# Fitting a minibinder to the strand edge of an archaeal DUF3168 protein

Our target is a DUF3168 domain-containing protein from a Nitrososphaeria archaeon, possibly just one domain of it: MIELAQVVEDLLGELEGATGVSVRVGWRSEHDAYPLITLLMLDAGVEWASLDSRRFIYRLRFQIDIWHFSAEECDRLATRITARLAEWAYSRGYMGFRVESMRDVPSEEVYRKTVEVGFSLIG

We start from this 87-residue minibinder: GANFALAKDDEGDLIVFADGIVRAALADIEEIDIEDAKSLDGITEPVPLRLLSETRLSETRKRFDFEYDYDGETERLTVTATFEPAQ

The predicted pose of the binder on its target:
Amino acid sequence: MIELAQVVEDLLGELEGATGVSVRVGWRSEHDAYPLITLLMLDAGVEWASLDSRRFIYRLRFQIDIWHFSAEECDRLATRITARLAEWAYSRGYMGFRVESMRDVPSEEVYRKTVEVGFSLIG
Amino acid sequence: GANFALAKDDEGDLIVFADGIVRAALADIEEIDIEDAKSLDGITEPVPLRLLSETRLSETRKRFDFEYDYDGETERLTVTATFEPAQ
């Protein structure tokens, strides 16, 4: 079994370390301060099971939203995040790290860039 | 796609994986013995395994012979599974 809470906690630390920006799980605080990075787990699925059914390869997918007053900073932060997470995933022995998508999402007061990443791990 | 894959866990142990349909047919395996595997240093993806043969050795034992591509060469892998005895 994988410890999803630990993976999320580790991921939050990596995001903050890469950017120096406040990072929160998919929630807004009572005070909406920017810049901000939010993290949401989109899904966690079993791709493979070992022959004795004692081990599994899980695929985890996350949405990372970057909120900033500068579009240039959103782009820069997205680049730093994706590079940092690829290195992190490799160092943890995770597999199949991919940036699944990256897009700008319209917003009235700030720029928002959405990055979807995925990776697999044995549990 | 592939029905089997080979990967290495965080302790460096090699593990053979199967998709859900194939794995369901292998329920109640008690022991797995893997022979002739290369060290898979540096892999970042599960390695697809191609099944060459499946041989029943006894009422409780079955051998799987696979091949896979690694470092530009085709390699072989033998896996022996021991199933739970019937009650």

The site centers on target residues Val46 to Ile57, two strand segments joined by a loop from Leu51 to Arg54. Tyr90, Met95, Gly96, Arg98 and Ile122 complete it. The binder lays its second strand alongside, with backbone hydrogen bonds from its Val16 to target Leu51 and from its Ala18 to target Ala49.

Every structure and every change in binding that we discuss comes from computation, with nothing measured at the bench. We compare each candidate with the parent sequence, meaning the best design up to that point.

## The binder's first strand and nearby loops

Let's begin with Phe4Met/Glu45Gln, which is predicted to destabilize the complex. Methionine still rests on target Leu51, as the phenylalanine does, and binder residue 45 only grazes target Met95 and Gly96 either way. Binder Asp9 even adds contact with target Ile122. Trading a rigid ring for a flexible chain may cost something, as may removing a charge, but the contacts offer no clear explanation.

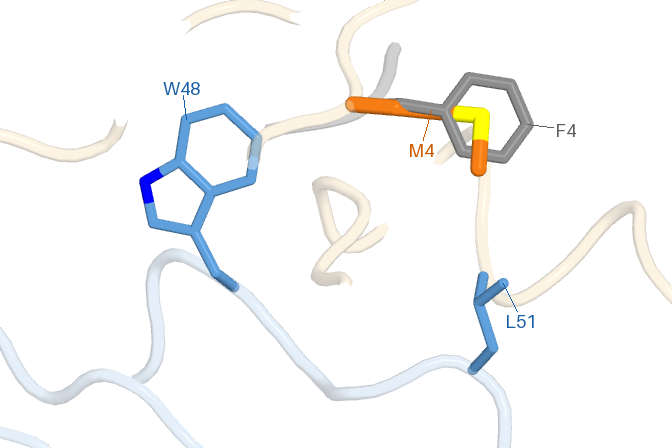
Phe4Met beside target Trp48 and Leu51, with the old side chain in gray, the new one in orange and target residues in blue. Throughout, dashed lines are the polar contacts of just the one model drawn; the text goes by what most predictions agree on, which may be fewer bonds.

Next comes Ala7Val/Pro46Val, also predicted to be destabilizing. Binder Val7 reaches target Met95 and Ile122, which alanine merely brushes. However, binder Val46 keeps only Met95 and gives up proline's contact with target Ile57, while binder Thr44 loses its backbone hydrogen bond to target Gly96. Proline restricts the backbone, so it may help hold this loop in position.

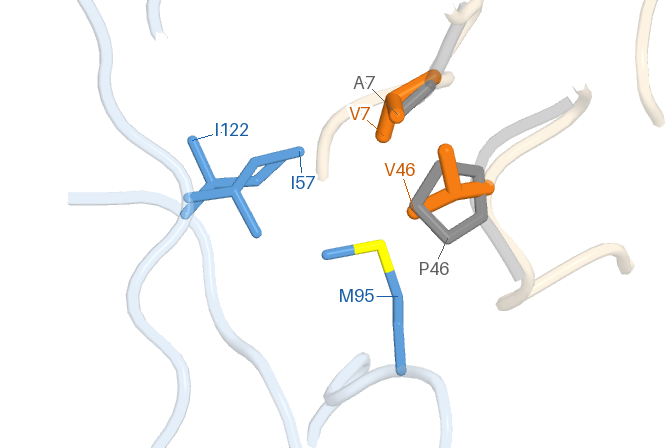
Ala7Val/Pro46Val with target Ile57, Met95 and Ile122.

With Ala2Pro/Ala5Val, the prediction is a more stable complex. Binder Val5 sits against target Trp48, as alanine does, and binder Asn3 now joins it there. Pro2 has no lasting contact with the target, and binder Arg23 loses its hydrogen bond to target Ser53. Valine suits a strand and offers the tryptophan more nonpolar surface, though proline could also contribute by stiffening the chain's end. This candidate becomes the parent sequence.

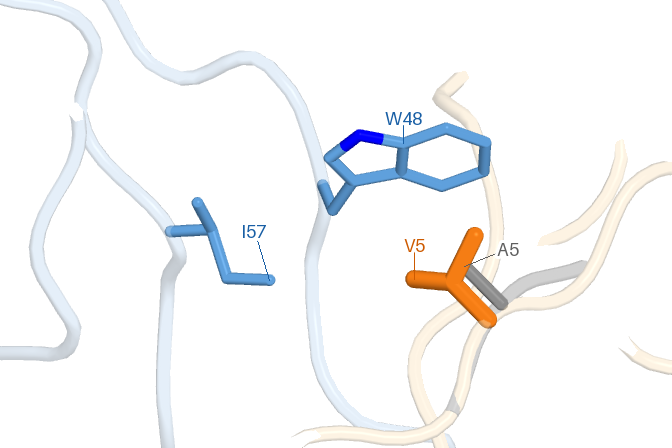
Ala5Val near target Trp48 and Ile57.

## The pairing strand and the surfaces on either side

Asp19Lys/Gly20Leu is predicted to stabilize the complex further. Binder Gly20 has no consistent contact, whereas leucine lies across target Val46, Glu47, Trp48 and Ala49 and forms a backbone hydrogen bond with Glu47. Binder Lys19 stays on Trp48 and replaces a negative charge near that acidic glutamate.

Meanwhile, binder Asn3 leaves Trp48, but binder Arg23 regains its bond to target Ser53, leans on target Leu51 and hydrogen-bonds to its backbone. Added burial and a longer run of backbone bonding are plausible reasons for the gain, although we cannot separate the two mutations. We carry both into the parent sequence.

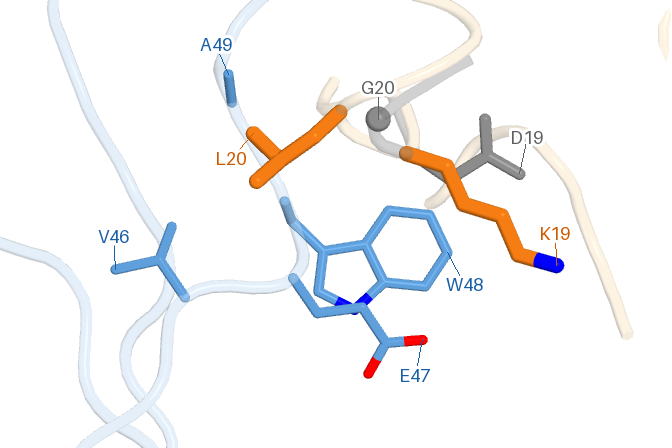
Gly20Leu and Asp19Lys along target Val46, Glu47, Trp48 and Ala49.

For Phe4Tyr/Ile32Val, predicted stability is essentially unchanged. Tyrosine keeps an aromatic ring on target Leu51. The shorter binder Val32 also holds Leu51 but no longer reaches target Asp52, and a salt bridge between binder Glu45 and target Arg98 lapses. Conservative swaps around Leu51 seem to be tolerated, and we keep the parent sequence.

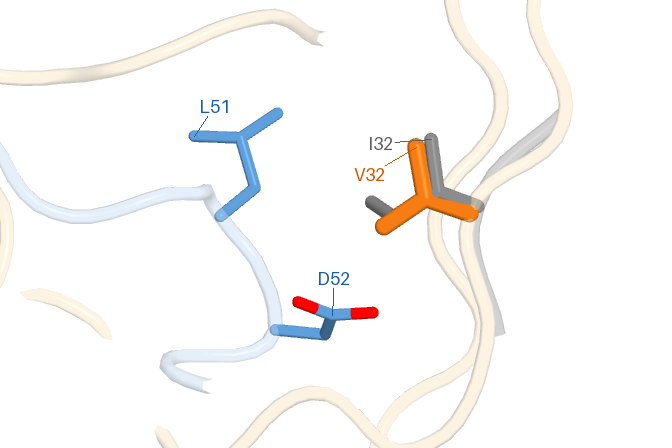
Ile32Val next to target Leu51 and Asp52.

Ile15Ser/Arg23Ser is predicted to destabilize the complex. At binder position 15, a hydrogen bond to target Arg55 replaces isoleucine's packing against that residue. At position 23, serine is too short to reproduce arginine's packing on target Ala49 and Leu51, or its bonds to Ser53 and the Leu51 backbone. The new polar contact apparently cannot make up for what the longer side chains provide.

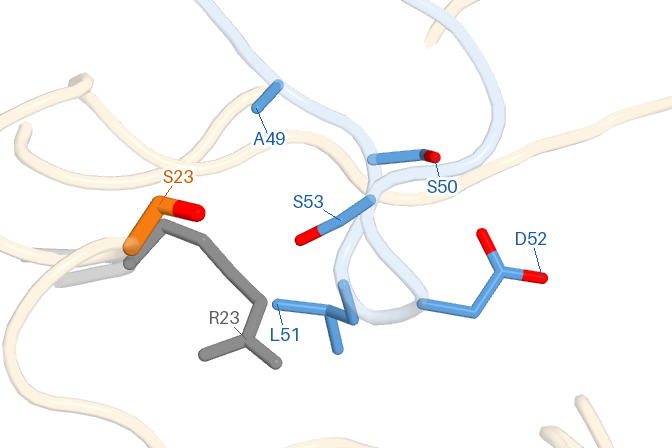
Arg23Ser facing target Ala49 through Ser53.

Now take Leu20Lys/Thr44Leu, where the predicted destabilization is large. No reliable bound arrangement emerges, so we can reason only from the parent sequence. There, binder Leu20 covers target Val46 to Ala49, and binder Thr44 touches target Tyr90 while bonding to the Gly96 backbone. A charge on the largely nonpolar patch could be costly, and so could a bulkier residue in the loop.

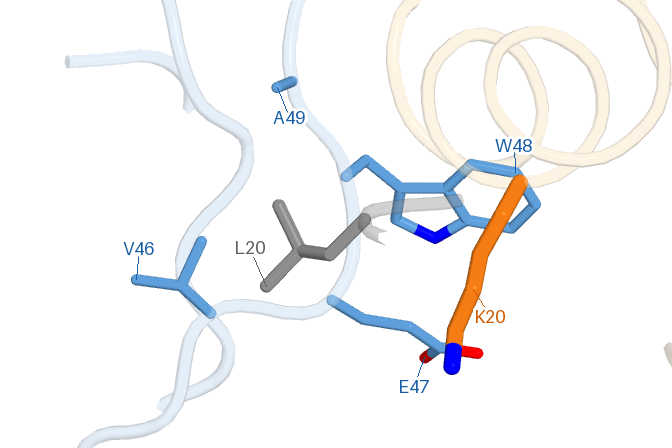
Leu20Lys laid onto the parent's pose, beside target Val46, Glu47, Trp48 and Ala49.

Val16Phe/Phe17Ile is likewise predicted to destabilize the complex severely, and its placement on the target is also uncertain. In the parent sequence, binder Val16 pairs with target Leu51, while binder Phe17 nestles among target Trp48, Ala49, Ser50, Arg55, Phe56, Ile57 and Ile122. Neighbors in a strand point in opposite directions, so moving the ring along by one residue probably crowds one face and underfills the other.

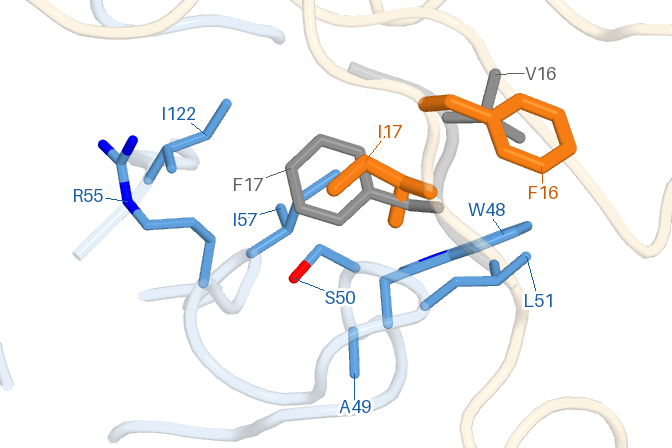
Phe17Ile and Val16Phe among target Trp48 to Leu51, Arg55, Ile57 and Ile122.

## Around target Leu51 and Trp48

Val16Leu/Pro46Leu gives a complex predicted to be less stable. Binder Leu16 preserves both the packing and the backbone bond with target Leu51, and binder Leu46 still meets target Met95. The changes lie elsewhere. Binder Glu45 gains a hydrogen bond to the target's Gly96 backbone, but binder Phe4 comes off Leu51, binder Ile29 leaves target Asp52, and binder Glu30 loses its backbone bond to target Arg54. Perhaps the larger residue at 16 nudges its neighbors away from the target's loop.

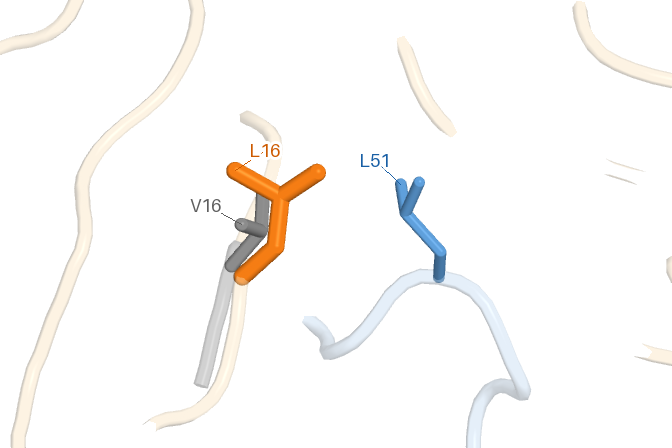
Val16Leu against target Leu51.

Lys19Arg/Phe83Ala makes no appreciable difference to predicted stability. Binder Arg19 keeps lysine's contact with target Trp48 and adds a salt bridge to target Glu47, while binder residue 83 has no regular contact in either form. Why no gain? An exposed salt bridge competes with water and often yields little, or losing the phenylalanine may offset it. The parent sequence stays.

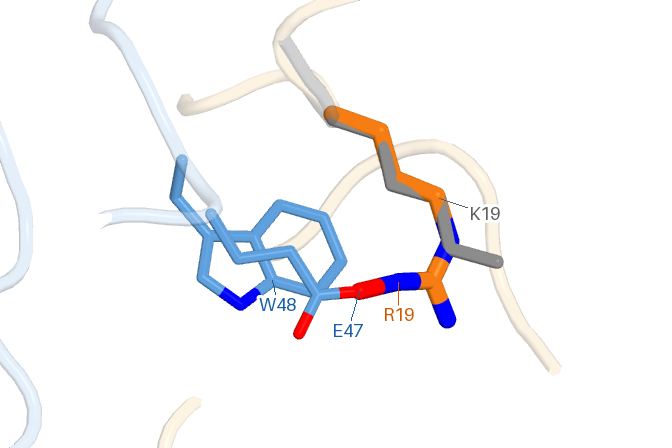
Lys19Arg with target Glu47 and Trp48.

Phe17Leu/Arg23Gln is predicted to be destabilizing. Binder Leu17 retains much of the phenylalanine's surroundings but falls short of target Arg55 and Ile122. Binder Gln23 keeps the hydrogen bonds to target Ser53 and the Leu51 backbone, yet stops packing against Leu51. Since those bonds survive, reduced packing is the likelier cause, at either position or both.

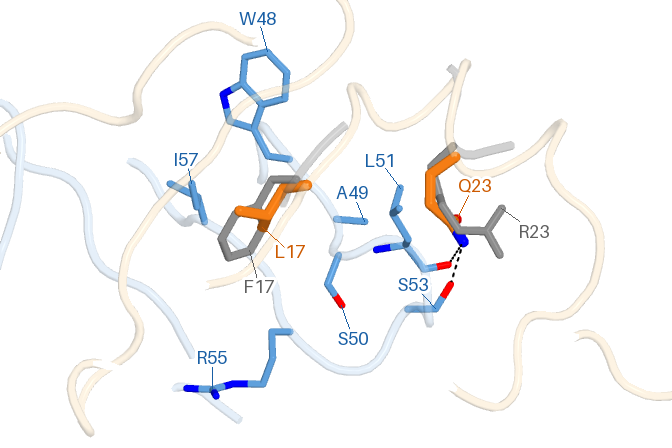
Phe17Leu/Arg23Gln with target Trp48 to Leu51, Ser53, Arg55 and Ile57.

We also see predicted destabilization with Lys19Ile/Pro46Val. Binder Ile19 touches target Glu47 as well as Trp48, but brings no positive charge to complement the acid. Binder Val46 remains on target Met95, while the bond from binder Glu30 to target Arg54 and the salt bridge from binder Glu45 to target Arg98 both disappear. Each replacement of Pro46 so far accompanies a setback, though always alongside another mutation.

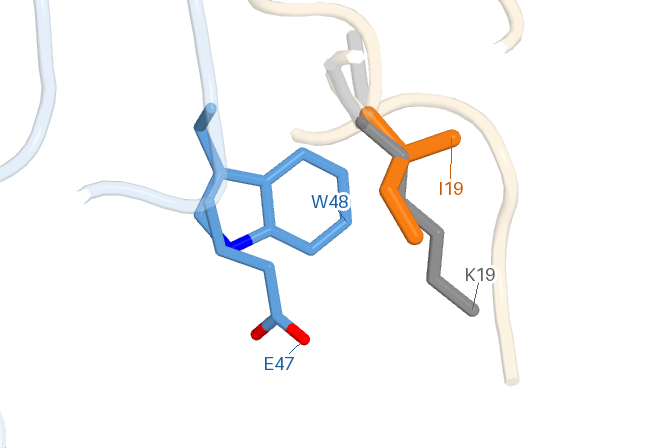
Lys19Ile beside target Glu47 and Trp48.

## From the central patch to the Tyr90 side

Phe4Arg/Leu26Thr is predicted to destabilize the complex. Binder Arg4 abandons target Leu51 and only skims Trp48, and binder Thr26 loses leucine's faint touch on Leu51. Binder Leu20 also slips off Trp48, and binder Glu30 loses its bond to target Arg54. Both mutations put polar groups near Leu51, which presumably prefers a nonpolar cover.

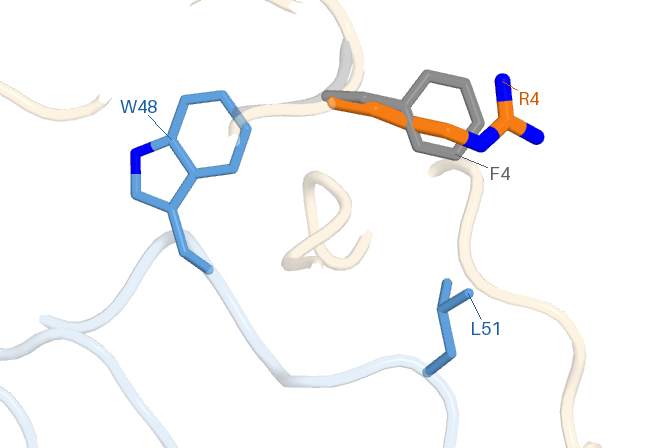
Phe4Arg near target Trp48 and Leu51.

For Phe17Met/Leu20Phe, the predicted loss of stability is steep. Like leucine at this position, binder Met17 misses target Arg55 and Ile122. Binder Phe20 keeps all of leucine's contacts, including the backbone bond to target Glu47, and adds target Phe56. A longer reach evidently guarantees nothing. An underfilled site at 17 or an awkward fit at 20 could be responsible, but the contacts alone don't account for so large a drop.

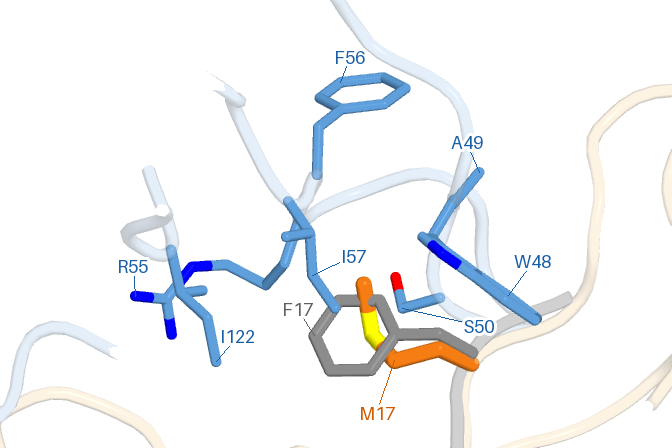
Phe17Met among target Trp48, Ala49, Ser50, Arg55, Phe56, Ile57 and Ile122.

Arg23His/Thr44Glu lowers the predicted stability of the complex. Binder His23 still touches target Ala49 and bonds to Ser53, now packing on it too, but it leaves Leu51 and shifts its other hydrogen bond to the Ser50 backbone. Binder Glu44 retains threonine's contacts with target Tyr90 and Gly96. Serine, glutamine and histidine at 23 all lose the packing on Leu51, which suggests that arginine's length is useful.

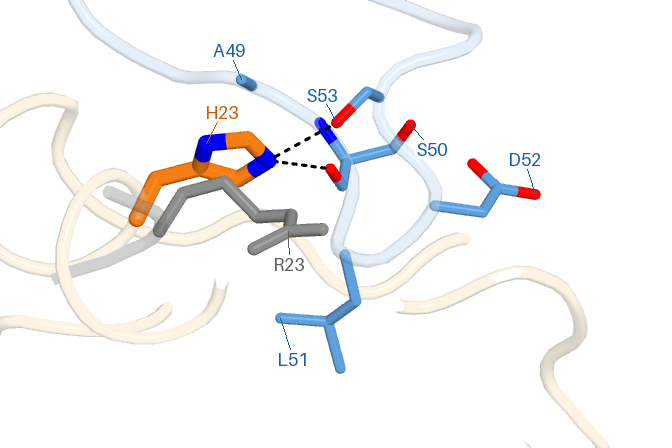
Arg23His facing target Ala49 through Ser53.

Ala7Gly/Thr44Asn is predicted to destabilize the complex as well. Binder Gly7 loses alanine's light touch on target Met95, and binder Asn44 keeps the backbone bond to target Gly96 but comes away from Tyr90. Binder Pro46 picks up target Ile57, while binder Glu30 loses its bond to target Arg54. Both mutations remove a methyl group, and glycine may also loosen the first strand.

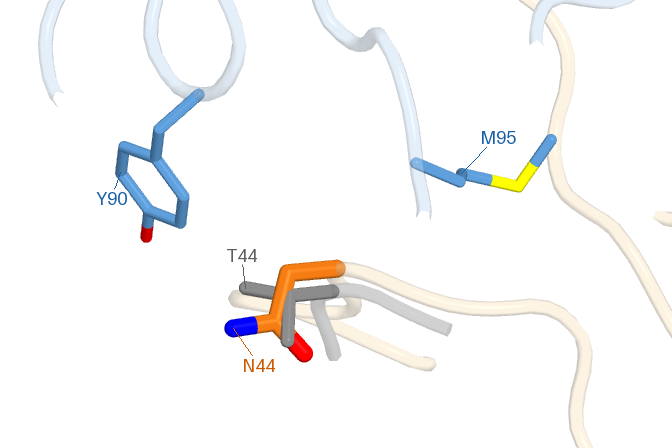
Thr44Asn near target Tyr90 and Met95.

## The whole interface

The best design overall carries Ala2Pro/Ala5Val/Asp19Lys/Gly20Leu: GPNFVLAKDDEGDLIVFAKLIVRAALADIEEIDIEDAKSLDGITEPVPLRLLSETRLSETRKRFDFEYDYDGETERLTVTATFEPAQ

It is predicted to form a far more stable complex than the starting design, and its interface is modelled with confidence.

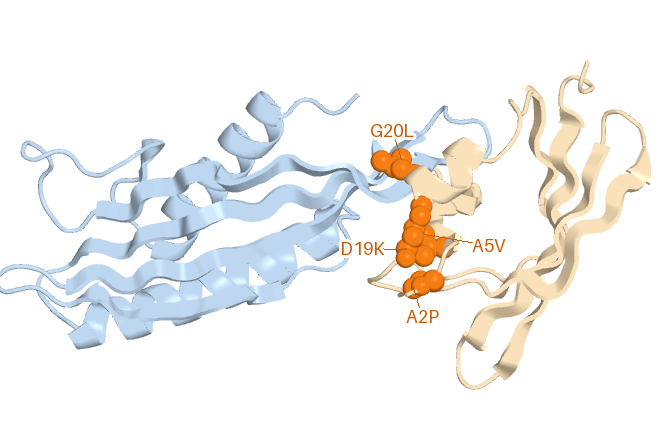
The final complex, with the target in pale blue, the binder in pale orange and the side chains that differ from the start as orange spheres.

So what does this target want? Because the mutations come in pairs, our conclusions about single positions are inferences. The predictions favor backbone pairing along target Glu47, Ala49 and Leu51, supplied by binder residues 20, 18 and 16. On that framework, they favor phenylalanine at 17, reaching from target Trp48 to Arg55 and Ile122, and leucine at 20, covering target Val46 to Ala49.

Target Trp48 is best served by valine at binder position 5 and lysine or arginine at 19. Around target Leu51, the predictions prefer an aromatic ring at 4, valine at 16, isoleucine or valine at 32, and arginine at 23, which combines packing with hydrogen bonds. Binder Ile15 on target Arg55, and binder Thr44 and Pro46 by target Tyr90, Gly96 and Met95, are worth keeping.

The predictions argue against removing the ring at 17, putting lysine or a bulky ring at 20, shortening residue 23, replacing Pro46, or stripping the nonpolar cover from target Leu51. Above all, they favor close-fitting side chains on a well-paired strand, and an extra contact or salt bridge is no assurance of a more stable complex.